Biochemist: An exposed leucine on a target helix lies in the middle of this site, with lysines nearby. What are the two proteins?

The target is UPF0102 protein SAMN02745247_02071 from Butyrivibrio hungatei: MSSKEIGKWYEIVAREYIKSNGGRILDANFRAKCGEIDIIAGDGEYLCFIEVKYRKDAKYGGPEAAVSLSKQKKICKTSLFYLLCHSLSEDIPIRYDVISISGEQDSVSIHWDKDSFDFI

The starting design is a 90-residue minibinder: MSRAEEIFEFFEEKLEELLDKFVKDPNRSEEDVLNDAFDIFIDLVDEVYDEFGDDDGDGERKLARLMFELRREFLRMMKEFIKELEEVRR

Modelled complex:
Amino acid sequence: MSSKEIGKWYEIVAREYIKSNGGRILDANFRAKCGEIDIIAGDGEYLCFIEVKYRKDAKYGGPEAAVSLSKQKKICKTSLFYLLCHSLSEDIPIRYDVISISGEQDSVSIHWDKDSFDFI
Amino acid sequence: MSRAEEIFEFFEEKLEELLDKFVKDPNRSEEDVLNDAFDIFIDLVDEVYDEFGDDDGDGERKLARLMFELRREFLRMMKEFIKELEEVRR
Repeated sequence: MSSKEIGKWYEIVAREYIKSNGGRILDANFRAKCGEIDIIAGDGEYLCFIEVKYRKDAKYGGPEAAVSLSKQKKICKTSLFYLLCHSLSEDIPIRYDVISISGEQDSVSIHWDKDSFDFI
Repeated sequence: MSRAEEIFEFFEEKLEELLDKFVKDPNRSEEDVLNDAFDIFIDLVDEVYDEFGDDDGDGERKLARLMFELRREFLRMMKEFIKELEEVRR
């Protein structure tokens, strides 16, 4: 199974999970010079910048798979570029989330960690 | 003067320099200038990150507060700057 095929299916799983839980997908795989963001979605009043993590053989519920400080900084900087490109209000509520997916295709565990880290 | 105010005064000065260059160079697009402004601001953000290393017990709260101010003001200043760029080429 190629890495492209693996990346594709769990990205789809994450987007479907977001939609099933009331979210609205606004963009995916947004890239800027300073970094990239896997999913940008609306959830209630929040504009959410979401990192998707997948581990084939790990169960969710252990220590997380926390997004590193370096990655958090890249996501936050990239979100500024998104906000600029879309001329968004400086008063829009912003959130940074992590979606963790683990397991096999027919038995996945999904956790949507809302407000996982602050803008930094 | 607060750290946020210092950053915004510096950034405003840089935006003025960019606007002057934009006026004088018909080959520069608005997109080029906006990318340059973004790069300058990101360099300032990186300076802030360096200032708030791991030595301050309350550093994370102070960093988060400063970053919130920086994001808010950055977006406000850029909206004004975009209007100025558009006025030049009208």

Structural biologist: The binder's second and third helices face that leucine, target Leu80, and the surrounding surface. Every structure and every shift in binding here is computed, not measured.

Biochemist: The first round mutates the binder with D39S/F41M/M67L. In helix 2, Asp39 forms a salt bridge with target Lys33 and Phe41 touches target Leu80; in helix 3, Met67 meets target Phe119 and Ile120. How does predicted affinity change?

Structural biologist: It falls sharply. Ser39 drops the salt bridge, while Met41 and Leu67 keep their predecessors' partners. The hydrophobic fit may be poorer, but this round cannot separate the mutations. The start remains the incumbent, the design each round builds on.

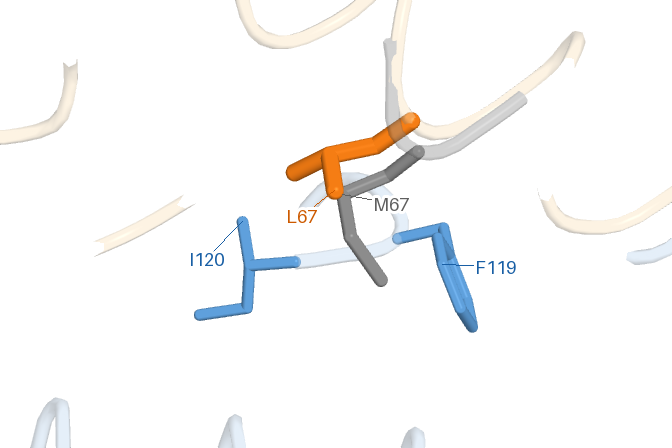
M67L beside target Phe119 and Ile120, with the old side chain gray, the new one orange and target residues blue. Here and below, any dashes link polar atoms that lie close in one sampled model; only those that persist from model to model count as bonds in the text.

Biochemist: Next is D39E/F41W/L75V, changing those helix 2 contacts and Leu75, which rests against target Leu83 and Glu90 from helix 3. Does it bind more or less avidly?

Structural biologist: Far less avidly, by prediction. No reliable bound arrangement emerges, so there are no new contacts to explain why.

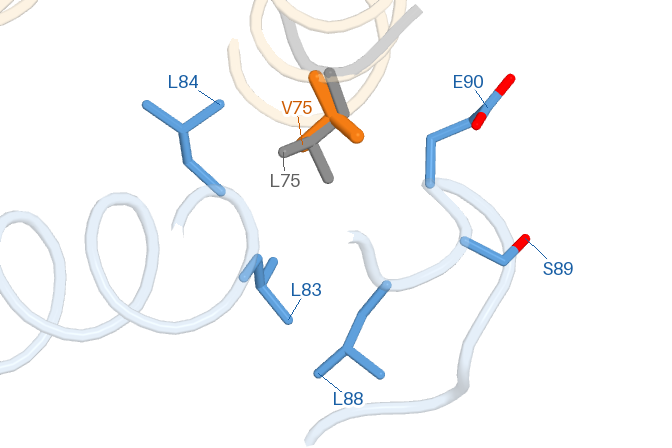
L75V with target Leu83, Leu84, Leu88, Ser89 and Glu90.

Biochemist: Take Y49M/M67F/M77K. Tyr49, in helix 2, touches target Lys73, Lys77 and Ile120, and hydrogen-bonds to the Ile120 backbone. Met67 meets the same target tail, and binder Met77 has no stable partner. Which way does affinity shift?

Structural biologist: Steeply downward, the prediction says. Met49 still reaches target Lys73 and Ile120 but loses Lys77 and the hydrogen bond. Phe67 keeps the tail contacts, and the new lysine finds no steady partner. The missing hydrogen bond may contribute.

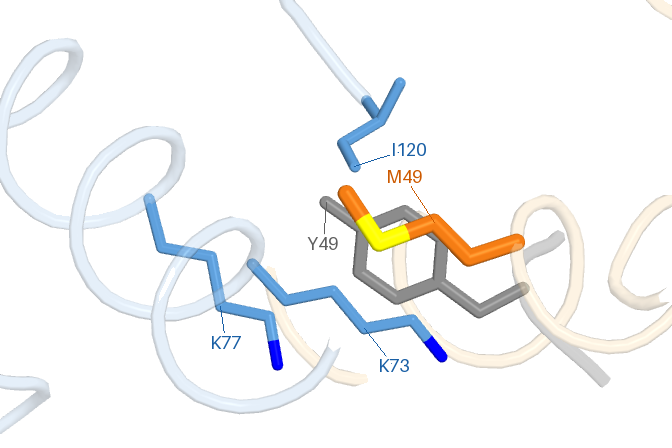
Y49M with target Lys73, Lys77 and Ile120.

Biochemist: Does Y49Q, replacing only that tyrosine, help or hurt?

Structural biologist: It hurts predicted binding. Gln49 keeps the backbone hydrogen bond and touches target Lys73 and Ile120, though not Lys77. The bond alone seems insufficient, and a flat ring may fit better than a flexible chain.

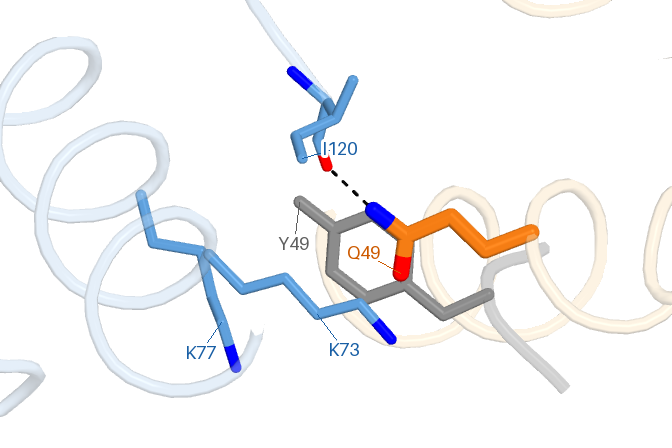
Y49Q with target Lys73, Lys77 and Ile120.

Biochemist: Y49W/L63V/M67A changes both residues that touch target Ile120, plus Leu63 in helix 3, which has no lasting contact. How would you characterise the effect?

Structural biologist: Very unfavourable: modelled binding suffers. Trp49 touches only target Ile120, without the hydrogen bond, and Ala67 only Phe119. Binder Arg71 also loses Phe119. Together the mutations probably loosen the hold on the target's tail.

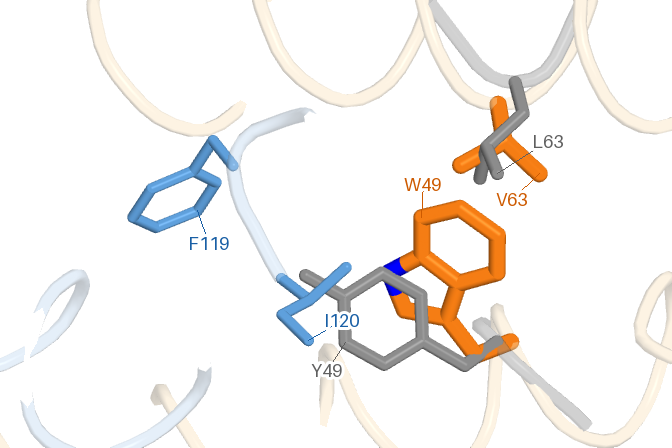
Y49W/L63V near target Phe119 and Ile120, with the old binder laid onto the new pose.

Biochemist: Now F38W/F74Y/K79R. Phe38 in helix 2 lies against target Cys34, Leu80 and Phe81. In helix 3, Phe74 grazes target Leu80 and Leu84, and Lys79 pairs with target Glu90. What happens to predicted affinity?

Structural biologist: It falls a long way. Trp38 trades target Cys34 for Lys77, Tyr74 settles on Leu80, and Arg79 swaps the salt bridge for a hydrogen bond to the target's Leu88 backbone. Binder Arg72 leaves Glu90 too. Tryptophan's bulk or the lost Glu90 contacts could be responsible.

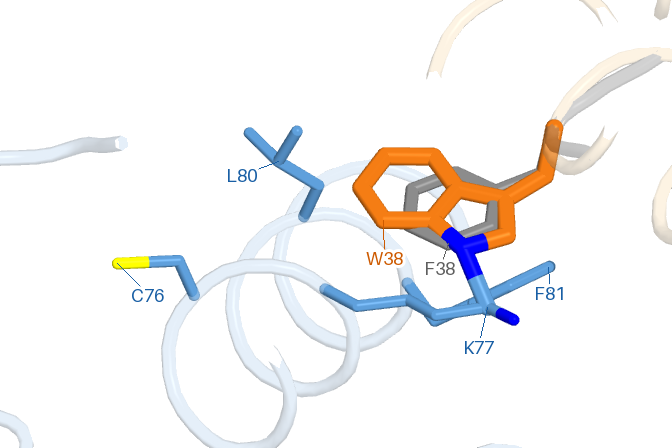
F38W with target Cys76, Lys77, Leu80 and Phe81, the old binder overlaid on the new pose.

Biochemist: Ile42, in helix 2, leans on target Lys77. After I42Q, is binding more or less avid?

Structural biologist: Apparently neither; predicted binding looks about the same, and the incumbent stays. Gln42 still touches Lys77. Binder Asp39 switches from target Lys33 to Lys77, and binder Asp46 from Lys77 to Lys73, so the new salt bridges may offset the lost ones.

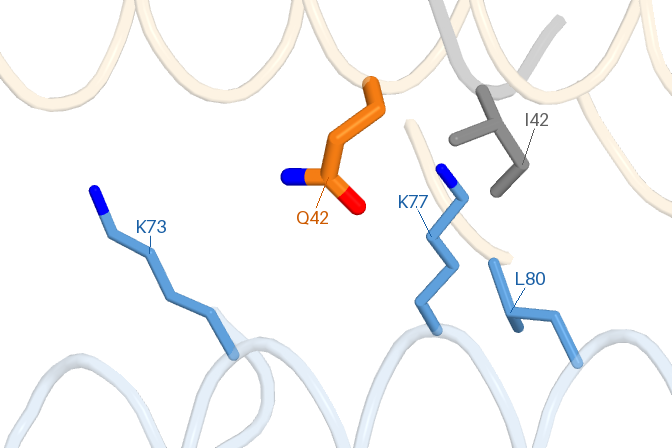
I42Q with target Lys73, Lys77 and Leu80.

Biochemist: F38I/D39P/R71L replaces Phe38 on the hydrophobic patch, Asp39 opposite target Lys33, and Arg71, which stretches from helix 3 across target Leu80, Ile94 and Phe119. In which direction does affinity go?

Structural biologist: Downward; a large drop is predicted, with no trustworthy placement of the binder. Proline may disrupt helix 2, though the other mutations could matter as much.

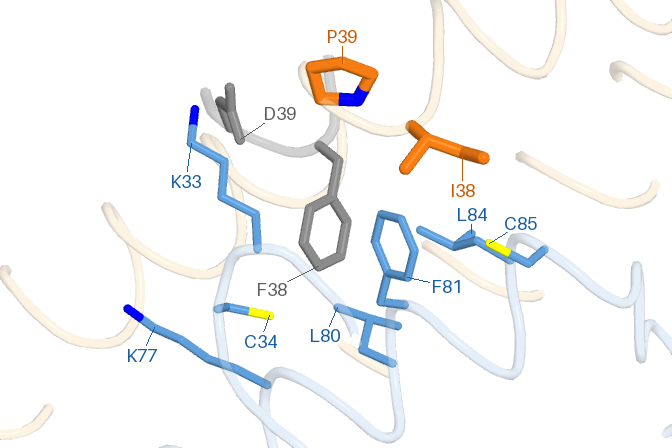
F38I/D39P with target residues including Lys33, Cys34, Leu80 and Phe81.

Biochemist: Does R71I, changing that arginine alone, help or hurt?

Structural biologist: It hurts badly in the model. Ile71 keeps target Leu80 and Phe119 but misses Ile94, and binder Met67 loses Ile120. Arginine's long chain can pack like a hydrophobic residue, and a short, branched substitute probably lacks the reach.

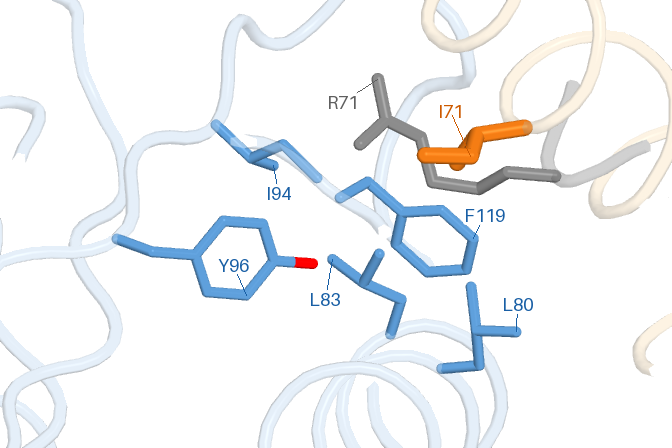
R71I with target Leu80, Leu83, Ile94, Tyr96 and Phe119.

Biochemist: Asp46, in helix 2, forms a salt bridge with target Lys77. What is the effect of D46G?

Structural biologist: Strongly unfavourable for predicted binding. Gly46 has no steady contact and the binder shifts, its Asp39 moving to target Lys77 and its Asp32 taking Lys33. The original bridge may hold the helix in register, and glycine may also destabilise it.

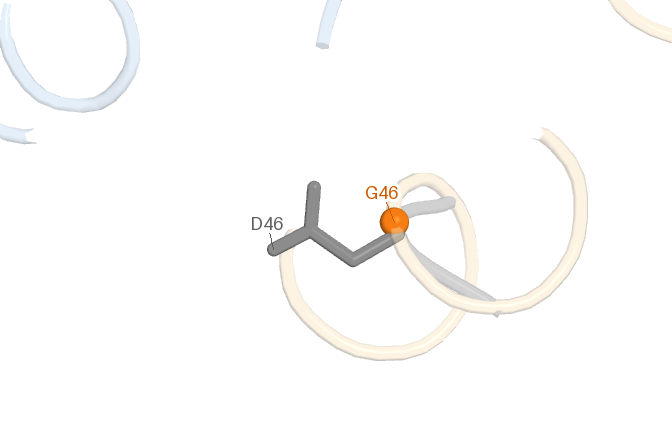
D46G, with the old binder laid onto the new pose and no target residue near enough to draw.

Biochemist: Then N35S/M67L/L75I. Asn35 in helix 2 only brushes target Phe81, Met67 sits on the tail, and Leu75 meets target Leu83 and Glu90. How does predicted affinity respond?

Structural biologist: It falls heavily. Ser35 gains a hydrogen bond to target Lys33 and Ile75 adds Leu84, but Leu67 merely skims Phe119. M67L also appears in the first round, which makes it a suspect without isolating it.

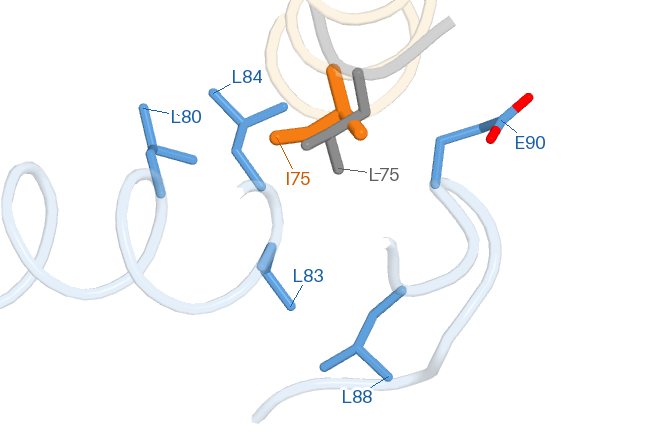
L75I with target Leu80, Leu83, Leu84, Leu88 and Glu90.

Biochemist: L63F/R71V/M78I lies wholly in helix 3. Leu63 has no steady partner, Arg71 spans target Leu80, Ile94 and Phe119, and Met78 touches target Leu84. More avid or less?

Structural biologist: Much less, it seems, with no dependable complex predicted. Shortening Arg71 is a plausible cause, given R71I, but there are no contacts to check.

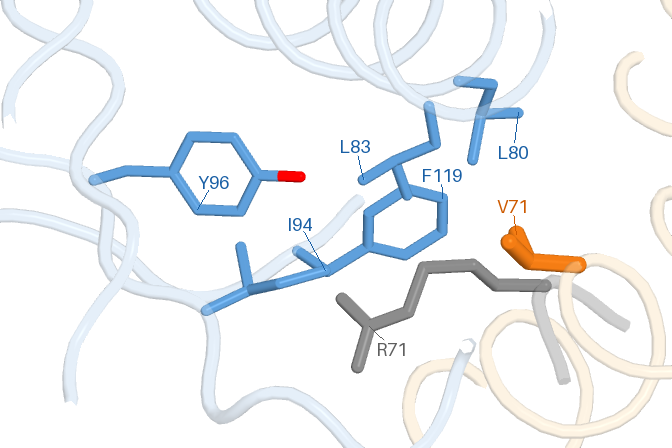
R71V with target Leu80, Leu83, Ile94, Tyr96 and Phe119.

Biochemist: F38A replaces the ring lying on target Cys34, Leu80 and Phe81. Which way does affinity move?

Structural biologist: Downward; it is expected to drop. Ala38 touches only target Lys77, and the binder shifts. Its Glu31 and Asp32 take over Lys33 from Asp39, while its Ile42 and Asp46 leave Lys77. The ring probably anchors helix 2.

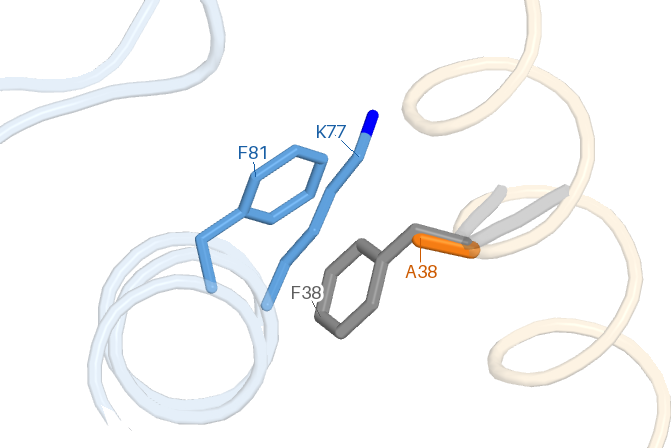
F38A with target Lys77 and Phe81, the old binder overlaid on the new pose.

Biochemist: Y49D puts an acid where tyrosine meets target Lys73, Lys77 and Ile120. Help or hurt?

Structural biologist: It hurts predicted binding greatly. Despite the nearby lysines, Asp49 makes no lasting contact. It is probably too short to reach these partners.

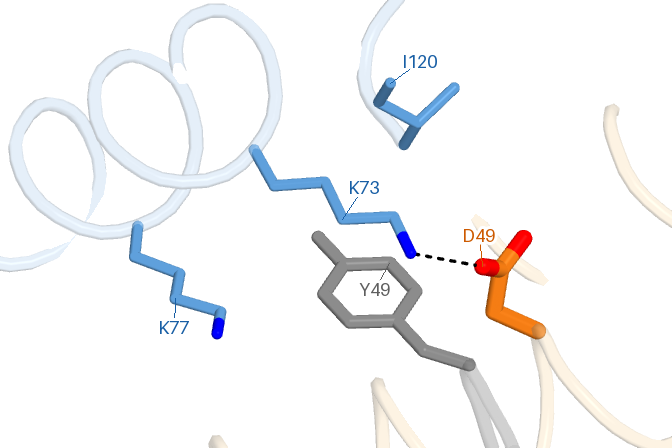
Y49D with target Lys73, Lys77 and Ile120.

Biochemist: And D39S alone, replacing the aspartate paired with target Lys33? Characterise that one.

Structural biologist: Favourable: predicted binding improves, and this becomes the incumbent. Ser39 has no steady contact, and binder Lys79 loses its bridge to target Glu90, so the contacts don't explain the gain. It does suggest that the first round's loss involves F41M, M67L or both.

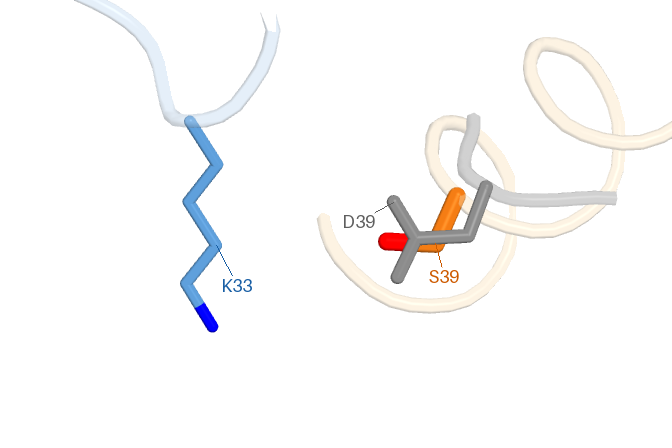
D39S with target Lys33.

Biochemist: With Ser39 carried forward comes F38Y/V45L/Y49H, all in helix 2. Phe38 here touches target Cys34, Leu80, Phe81 and Leu84, and Val45 touches target Lys77. Tyr49 has its usual contacts with target Lys73, Lys77 and Ile120. How does predicted affinity change?

Structural biologist: It rises, and all three mutations join the incumbent. Tyr38 keeps target Cys34, Leu80 and Phe81 and adds a hydrogen bond to the Lys77 backbone. Leu45 just grazes Leu80 and Phe119, while His49 retains Lys73 and the bond to the Ile120 backbone.

Elsewhere, binder Ser39 hydrogen-bonds to target Lys33, binder Arg71 to target Tyr96, and binder Leu63 reaches Ile120. Keeping both rings while adding hydrogen bonds may explain the gain, but no single mutation can take the credit.

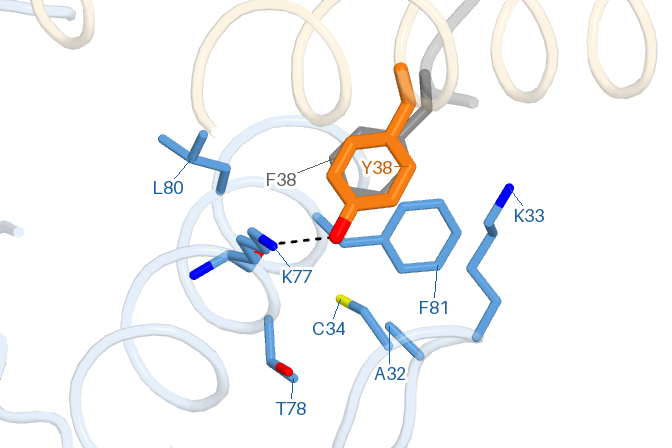
F38Y with target residues including Cys34, Lys77, Leu80 and Phe81.

Biochemist: S39F replaces the serine now hydrogen-bonded to target Lys33. Does it bind more or less avidly?

Structural biologist: Apparently neither; modelled binding is about level, so Ser39 stays. Phe39 lies against Lys33, and binder His49 gains packing with Ile120. Contact with the lysine's hydrocarbon stem may make up for the hydrogen bond.

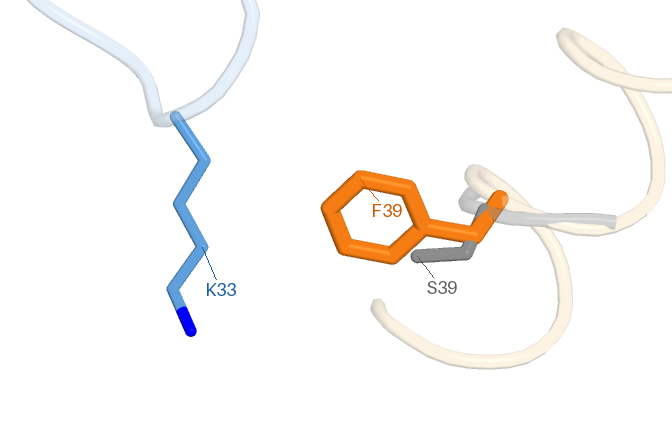
S39F with target Lys33.

Biochemist: Which design comes out best overall?

Structural biologist: The one carrying F38Y/D39S/V45L/Y49H, predicted to bind far better than the start, with a confidently modelled interface: MSRAEEIFEFFEEKLEELLDKFVKDPNRSEEDVLNDAYSIFIDLLDEVHDEFGDDDGDGERKLARLMFELRREFLRMMKEFIKELEEVRR

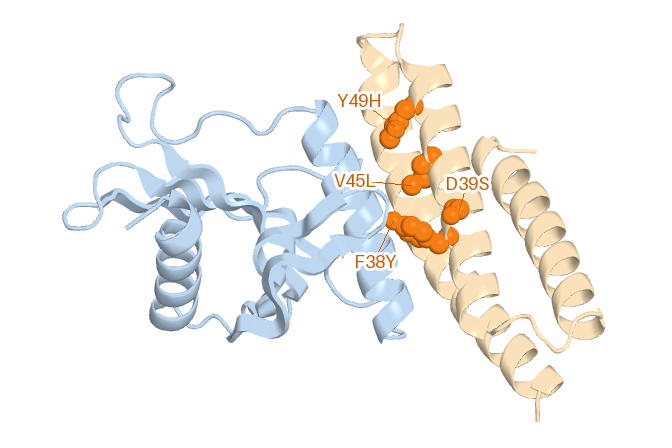
The whole final complex, with the target pale blue, the binder pale orange and side chains that differ from the start as orange spheres.

Biochemist: So what does this target want from a binder?

Structural biologist: On helix 2, the predictions favour phenylalanine or tyrosine at 38 over target Leu80 and Phe81, and aspartate at 46 facing target Lys77. At 49 they favour tyrosine or histidine, rings that hydrogen-bond to the target's Ile120 backbone. Binder positions 39 and 42 look more tolerant: uncharged serine or phenylalanine suits the first, isoleucine or glutamine the second.

On helix 3, they favour the long Arg71 across target Leu80, Ile94 and Phe119. The binder's Met67, Leu75 and Met78, with Phe41 from helix 2, add hydrophobic cover and seem worth keeping, though that evidence comes only from combined mutations. The changes to avoid, by these predictions, are alanine at 38, glycine at 46, glutamine or aspartate at 49, and a short, branched side chain at 71.